# Fitting an antibody to a BolA family transcriptional regulator

This site on a BolA family transcriptional regulator from Gammaproteobacteria posed a mixed chemical problem. Its strands placed hydrophobic side chains beside acidic and basic ones, with a helix and loops nearby. An antibody Fv had to cover the nonpolar patches without burying charges unpartnered. All structures and binding outcomes here were computed from models, not measured.

Target: MRPNELKSLLETAFPGARIEVASPDDVHFQAVVVAETFAGQATLARHRMVYAALGKRMGGEVHALSLRTLTPAEAEGG

Starting antibody: VH: EVKLVESGGGLVKPGGSLKLSCAASGFSLSSHSMSWVRQTADKRLEWVASILRLGYTLYSGSVKGRFTISRDIARNILYLQMSSLRSEDTAMYYCARDAFFGYYFDHWGQGTLVTVSS VL: DVVVTQTPLSLPVSLGDQASISCRSSEVFDDEYDFASLEWYLQKPGQSPKLLIYKASNRAPGVPDRFSGSGSGTDFTLKISRVEAEDLGVYYCFDRTSVPYKFGGGTKLEIK

Residues are numbered sequentially along each chain, and the starting antibody was the first lead.

## Mutant 1

With arginine in place of heavy-chain Leu58 and phenylalanine in place of heavy-chain Tyr103, the design ranked lower. Leu58 had touched target Ala75, and Tyr103 target Gln30 and Arg68. The mutant could not be placed reliably, so neither the added charge nor the missing hydroxyl could be singled out.

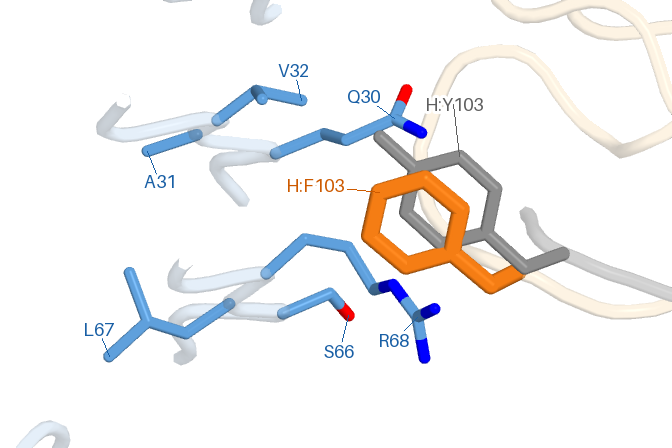
Phenylalanine in place of heavy-chain Tyr103 near target Gln30 and Arg68, with the old side chain gray, the new one orange and target residues blue. Dashes in these pictures mark polar contacts in a single prediction; some don't hold up in repeat predictions, and the text doesn't count them.

## Mutant 2

Glutamine in place of heavy-chain Gly102 and methionine in place of light-chain Tyr33 left the ranking about level, and were not kept. Methionine preserved the packing on target Tyr51 and Met58, suggesting that this patch did not require a ring. Glutamine only grazed the target.

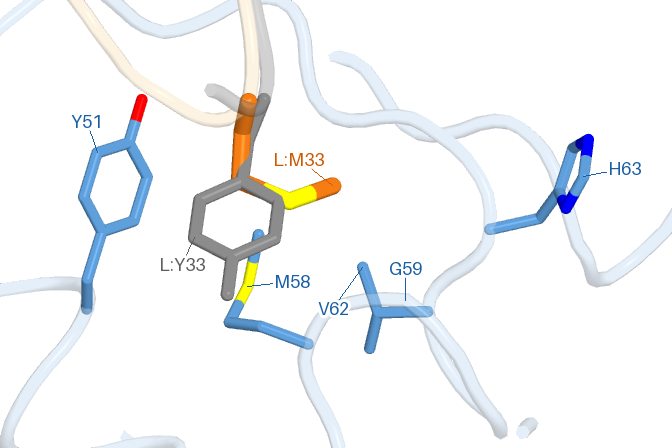
Methionine in place of light-chain Tyr33, with target Tyr51 and Met58.

## Mutant 3

Glycine in place of heavy-chain Arg53 and phenylalanine in place of heavy-chain Tyr56 made little difference to the calculation, so the current lead stayed. Arg53's salt bridge to target Glu20 disappeared. The ring at 56 kept target Arg18 and Val34 but traded Gly77 and Gly78 for Glu20 and Val32, possibly compensating.

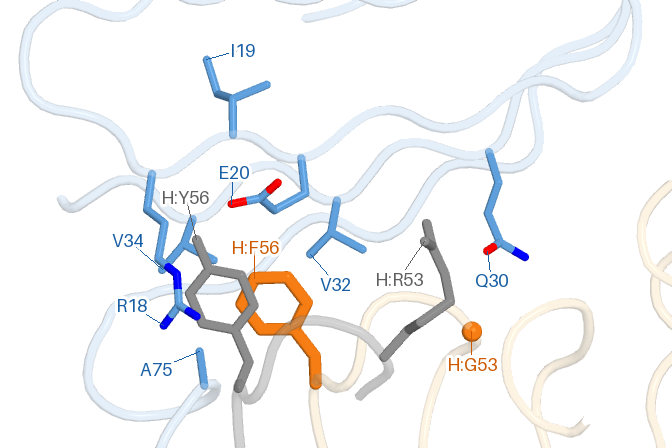
Phenylalanine in place of heavy-chain Tyr56 and glycine in place of Arg53, with target Arg18, Glu20 and Val34.

## Mutant 4

Glycine in place of heavy-chain Leu52 weakened the modelled interaction. Leucine had rested on target Val32, and without it no dependable pose emerged. This lone mutation suggested that the hydrophobic contact mattered, although glycine might also have loosened the loop.

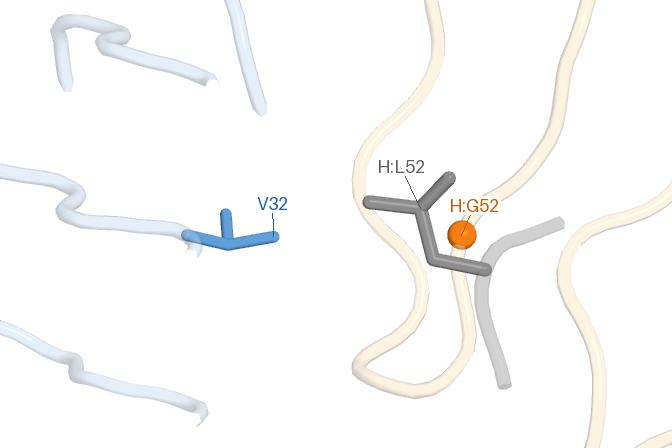
Glycine in place of heavy-chain Leu52, with target Val32.

## Mutant 5

The calculation disfavored isoleucine in place of light-chain Asp34. Aspartate had only brushed target His47, Tyr51 and the strand around Ser66, and the mutant's pose was uncertain. Such faint contacts did not explain the loss.

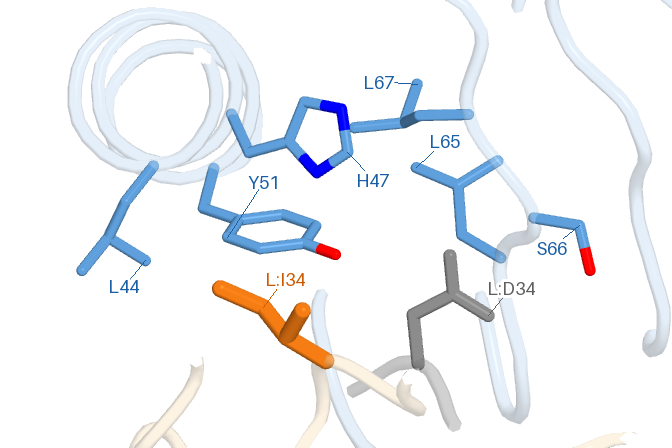
Isoleucine in place of light-chain Asp34, with target His47, Tyr51 and Ser66.

## Mutant 6

Glutamate in place of light-chain Ser37 strengthened the modelled interaction and became the current lead. Serine had made no lasting contact, whereas the longer, acidic side chain formed a salt bridge with target Arg68, the likely source of the gain. Light-chain Asp34 also gained a hydrogen bond to target His47.

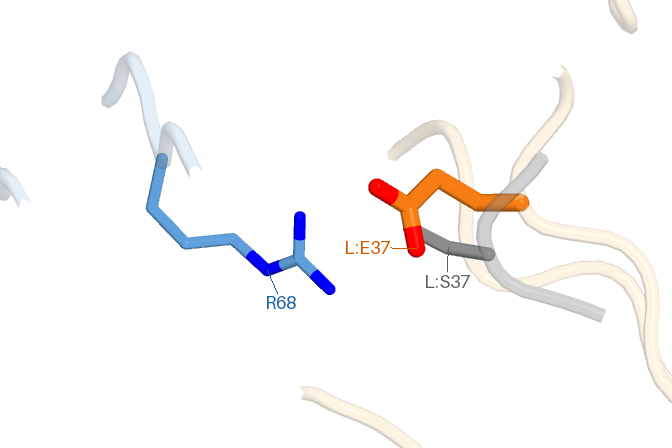
Glutamate in place of light-chain Ser37, with target Arg68.

## Mutant 7

Alanine in place of heavy-chain Leu52, isoleucine in place of heavy-chain Leu54 and phenylalanine in place of light-chain Tyr101 together ranked lower. Alanine lost target Val32, although isoleucine now reached it. Phenylalanine lay against target Arg68 but lacked the hydroxyl for tyrosine's hydrogen bond. Either loss could have mattered.

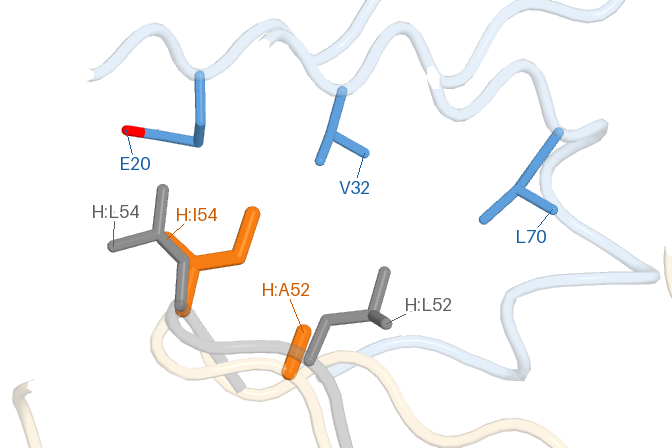
Isoleucine in place of heavy-chain Leu54 and alanine in place of Leu52, with target Glu20 and Val32.

## Mutant 8

Leucine in place of heavy-chain Tyr59, proline in place of light-chain Asp31 and glutamine in place of light-chain Tyr33 made the modelled interaction much weaker. The original residues had touched target Glu76, Leu44 and the Tyr51–Met58 patch, respectively. No reliable pose remained. Proline might have distorted its loop, or polar glutamine suited the patch poorly.

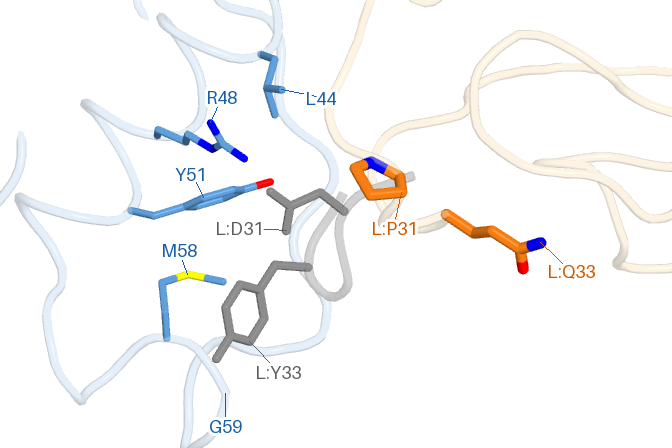
Glutamine in place of light-chain Tyr33 and proline in place of Asp31, laid onto the earlier pose near target Leu44, Tyr51 and Met58.

## Mutant 9

Serine in place of both heavy-chain Arg53 and Tyr59 was disfavored by the calculation. In the current lead, Arg53 hydrogen-bonded to target Gln30 and Tyr59 lay against target Glu76. Neither short serine held a contact. Since mutant 3 had tolerated losing Arg53, Tyr59 was a plausible but unproven cause.

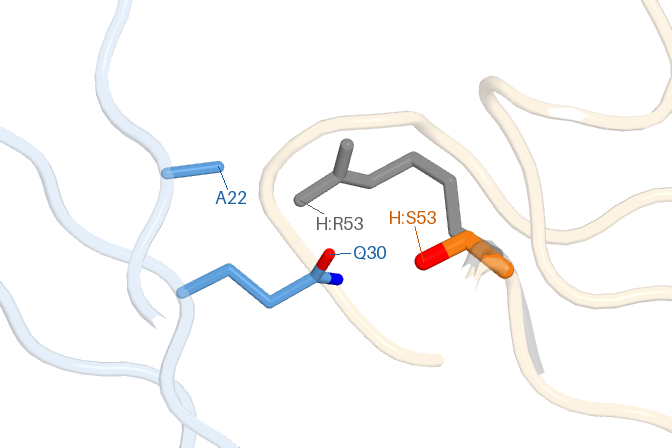
Serine in place of heavy-chain Arg53, with target Ala22 and Gln30.

## Mutant 10

Phenylalanine in place of light-chain Asp34 and glutamine in place of light-chain Arg96 ranked about the same and were not adopted. Phenylalanine kept packing on target Tyr51 but gave up the hydrogen bonds to it and His47. Glutamine replaced a like-charge approach to target Arg68 with hydrogen bonding. The effects might have cancelled.

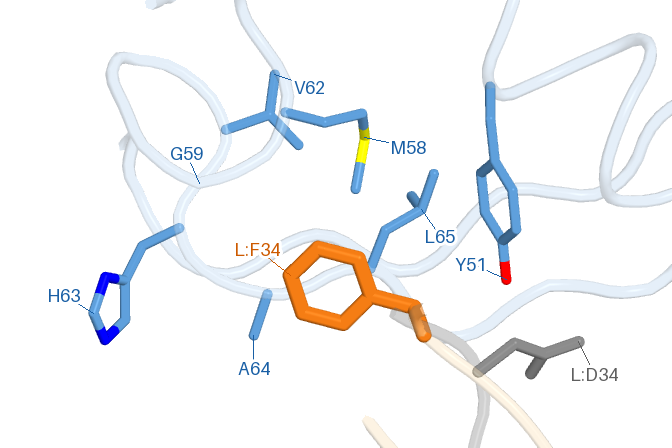
Phenylalanine in place of light-chain Asp34, with target Tyr51 and Met58.

## Mutant 11

With valine in place of heavy-chain Leu52 and arginine in place of heavy-chain Tyr56, the design ranked far lower. Both original residues had covered target Val32, and Tyr56 also spanned target Arg18, Val34 and the C-terminal loop. The pose became uncertain. Valine might have been too short, while arginine risked repulsion from Arg18.

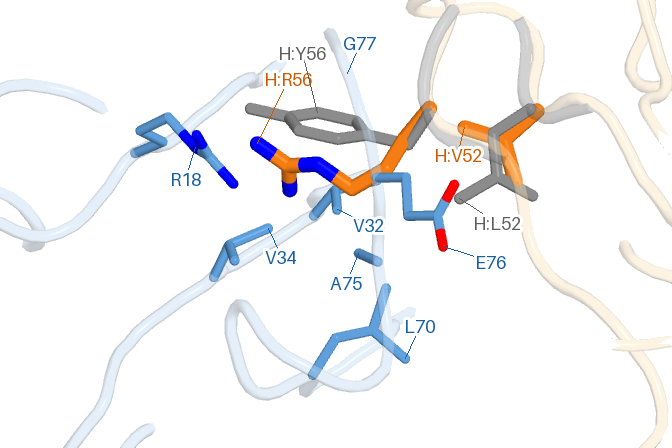
Arginine in place of heavy-chain Tyr56 and valine in place of Leu52, laid onto the earlier pose near target Arg18, Val32 and Val34.

## Mutant 12

The modelled interaction weakened with leucine in place of heavy-chain Gly102 and isoleucine in place of light-chain Tyr101. Glycine had only skimmed the target, whereas tyrosine had hydrogen-bonded to target Arg68, which isoleucine's side chain could not do. That loss echoed mutant 7, but no trustworthy pose supported the explanation.

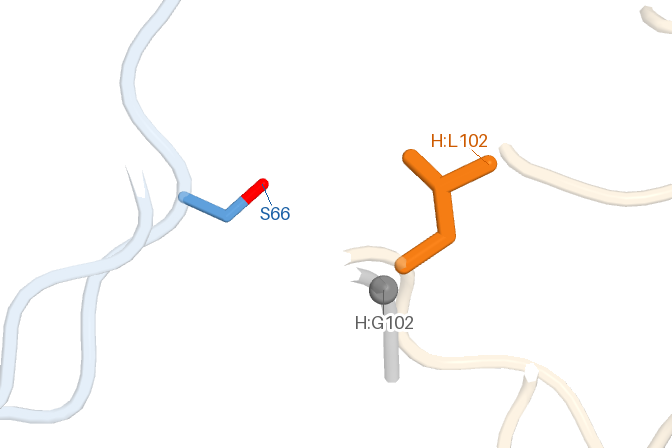
Leucine in place of heavy-chain Gly102, with target Ser66.

## Mutant 13

Tyrosine in place of heavy-chain Leu52 and isoleucine in place of light-chain Tyr33 were strongly disfavored by the calculation. The original residues had covered target Val32 and the Tyr51–Met58 patch, and the mutant found no convincing pose. A ring might have crowded Val32, or branched isoleucine fitted the patch less well than flexible methionine.

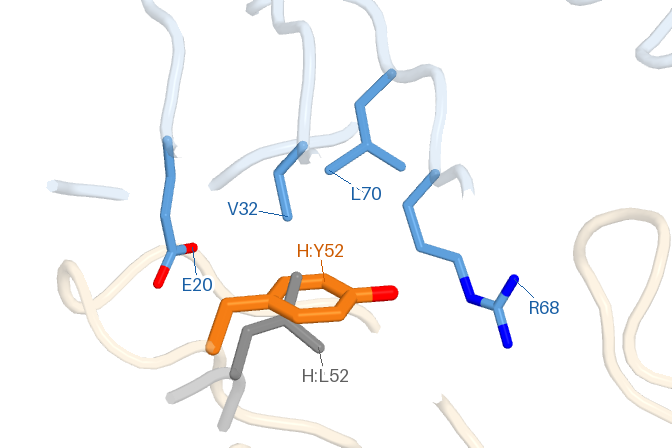
Tyrosine in place of heavy-chain Leu52, with target Glu20, Val32 and Arg68.

## Mutant 14

Proline in place of heavy-chain Phe101 and asparagine in place of light-chain Phe35 made the modelled interaction much stronger, and both were carried forward. Phe101 had covered target Ala22, Ser23, Pro24 and Gln30. Proline touched target Pro24, His28 and Gln30, adding a backbone hydrogen bond to Gln30, while heavy-chain Phe100 took up packing on Ala22, Pro24 and Gln30. Proline might have set the loop in a better shape. Position 35 made no steady contact either way, but an indirect contribution remained possible.

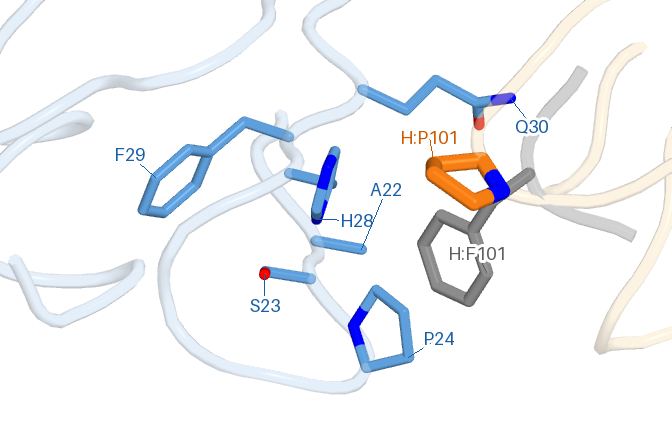
Proline in place of heavy-chain Phe101, with target Pro24, His28 and Gln30.

## Mutant 15

Lysine in place of heavy-chain Leu54 and asparagine in place of heavy-chain Thr57 ranked higher, giving a new current lead. Lysine packed against target Glu20 as leucine had, perhaps adding charge complementarity, though no salt bridge appeared there. Asparagine kept the backbone hydrogen bond to target Glu76. Elsewhere, heavy-chain Lys64 gained a salt bridge to Glu76 and a hydrogen bond to target Ala73's backbone.

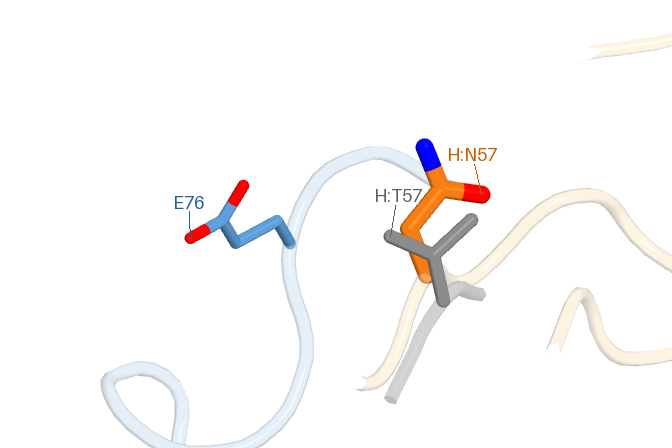
Asparagine in place of heavy-chain Thr57, with target Glu76.

## Mutant 16

The calculation disfavored phenylalanine in place of heavy-chain Leu58, methionine in place of heavy-chain Tyr103 and glycine in place of light-chain Ser98. Phenylalanine kept target Leu70 but lost Ala75, and methionine kept target Gln30 and Arg68 but lost Ser66. Position 98 stayed marginal. Heavy-chain Tyr56 also shed contacts, suggesting a looser fit overall.

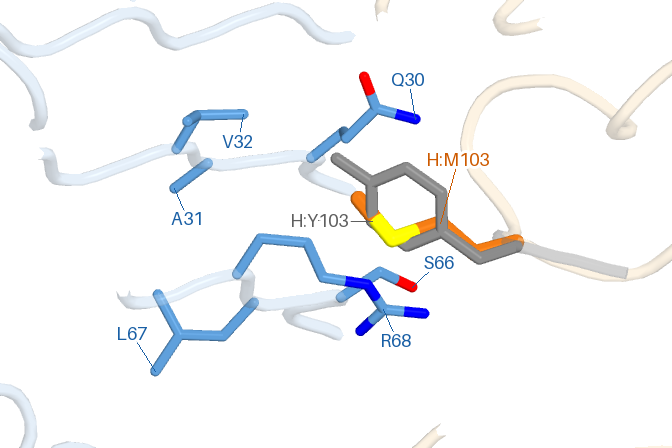
Methionine in place of heavy-chain Tyr103, with target Gln30, Ser66 and Arg68.

## Mutant 17

Threonine in place of both heavy-chain Asn57 and Gly102, with leucine in place of light-chain Val99, ranked higher, and all were kept. The restored Thr57 retained the backbone bond to target Glu76, and Thr102 only brushed target Ser66. Valine had grazed target Leu70, whereas the longer leucine packed against target Glu74. That contact might have helped, but it was not tested alone, and heavy-chain Tyr59 and Lys64 both lost Glu76.

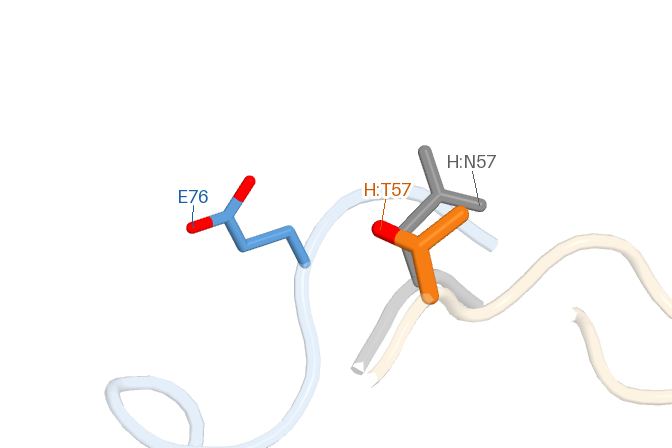
Threonine in place of heavy-chain Asn57, with target Glu76.

## What the target wants from a binder

Mutant 17 was the best design overall, ranking far above the start with a confidently predicted interface.

Final antibody: VH: EVKLVESGGGLVKPGGSLKLSCAASGFSLSSHSMSWVRQTADKRLEWVASILRKGYTLYSGSVKGRFTISRDIARNILYLQMSSLRSEDTAMYYCARDAFPTYYFDHWGQGTLVTVSS VL: DVVVTQTPLSLPVSLGDQASISCRSSEVFDDEYDNAELEWYLQKPGQSPKLLIYKASNRAPGVPDRFSGSGSGTDFTLKISRVEAEDLGVYYCFDRTSLPYKFGGGTKLEIK

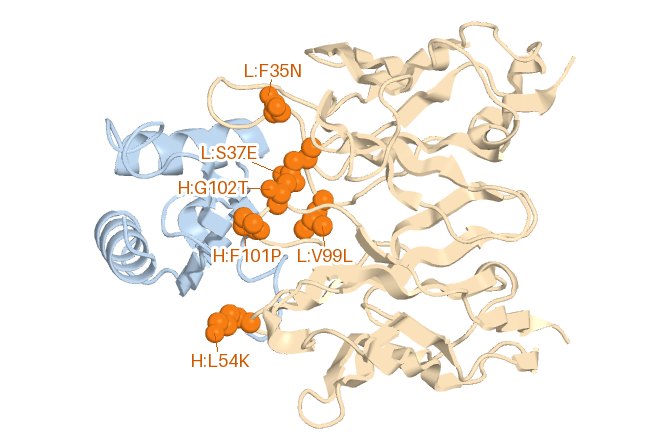
The whole final complex, with the target pale blue, the antibody pale orange and side chains that differ from the start as orange spheres.

The predictions favored hydrophobic cover over the target's strands, with heavy-chain Leu52 on Val32, an aromatic ring at 56 across Arg18 and Val34, and Leu58 on Leu70 and Ala75. Heavy-chain Phe100 and Pro101 suited the loop around target Pro24, while Tyr103 lay across Gln30, Ser66 and Arg68. On the helical side, light-chain Phe29 covered target Thr43, Leu44 and His47, and tyrosine or methionine at 33 suited Tyr51 and Met58.

Among polar contacts, the clearest predicted gain came from acidic light-chain Glu37 opposite target Arg68, which also hydrogen-bonded to light-chain Tyr101. Lysine at heavy-chain 54 suited target Glu20, and either threonine or asparagine at 57 supported the backbone bond to target Glu76.

The calculation disfavored every replacement tried for heavy-chain Leu52, and isoleucine at light-chain 34. Arginine at heavy-chain 56 or 58, and removal of heavy-chain Tyr59, heavy-chain Tyr103 or light-chain Tyr101, also looked worth avoiding, though these were tested only in combinations.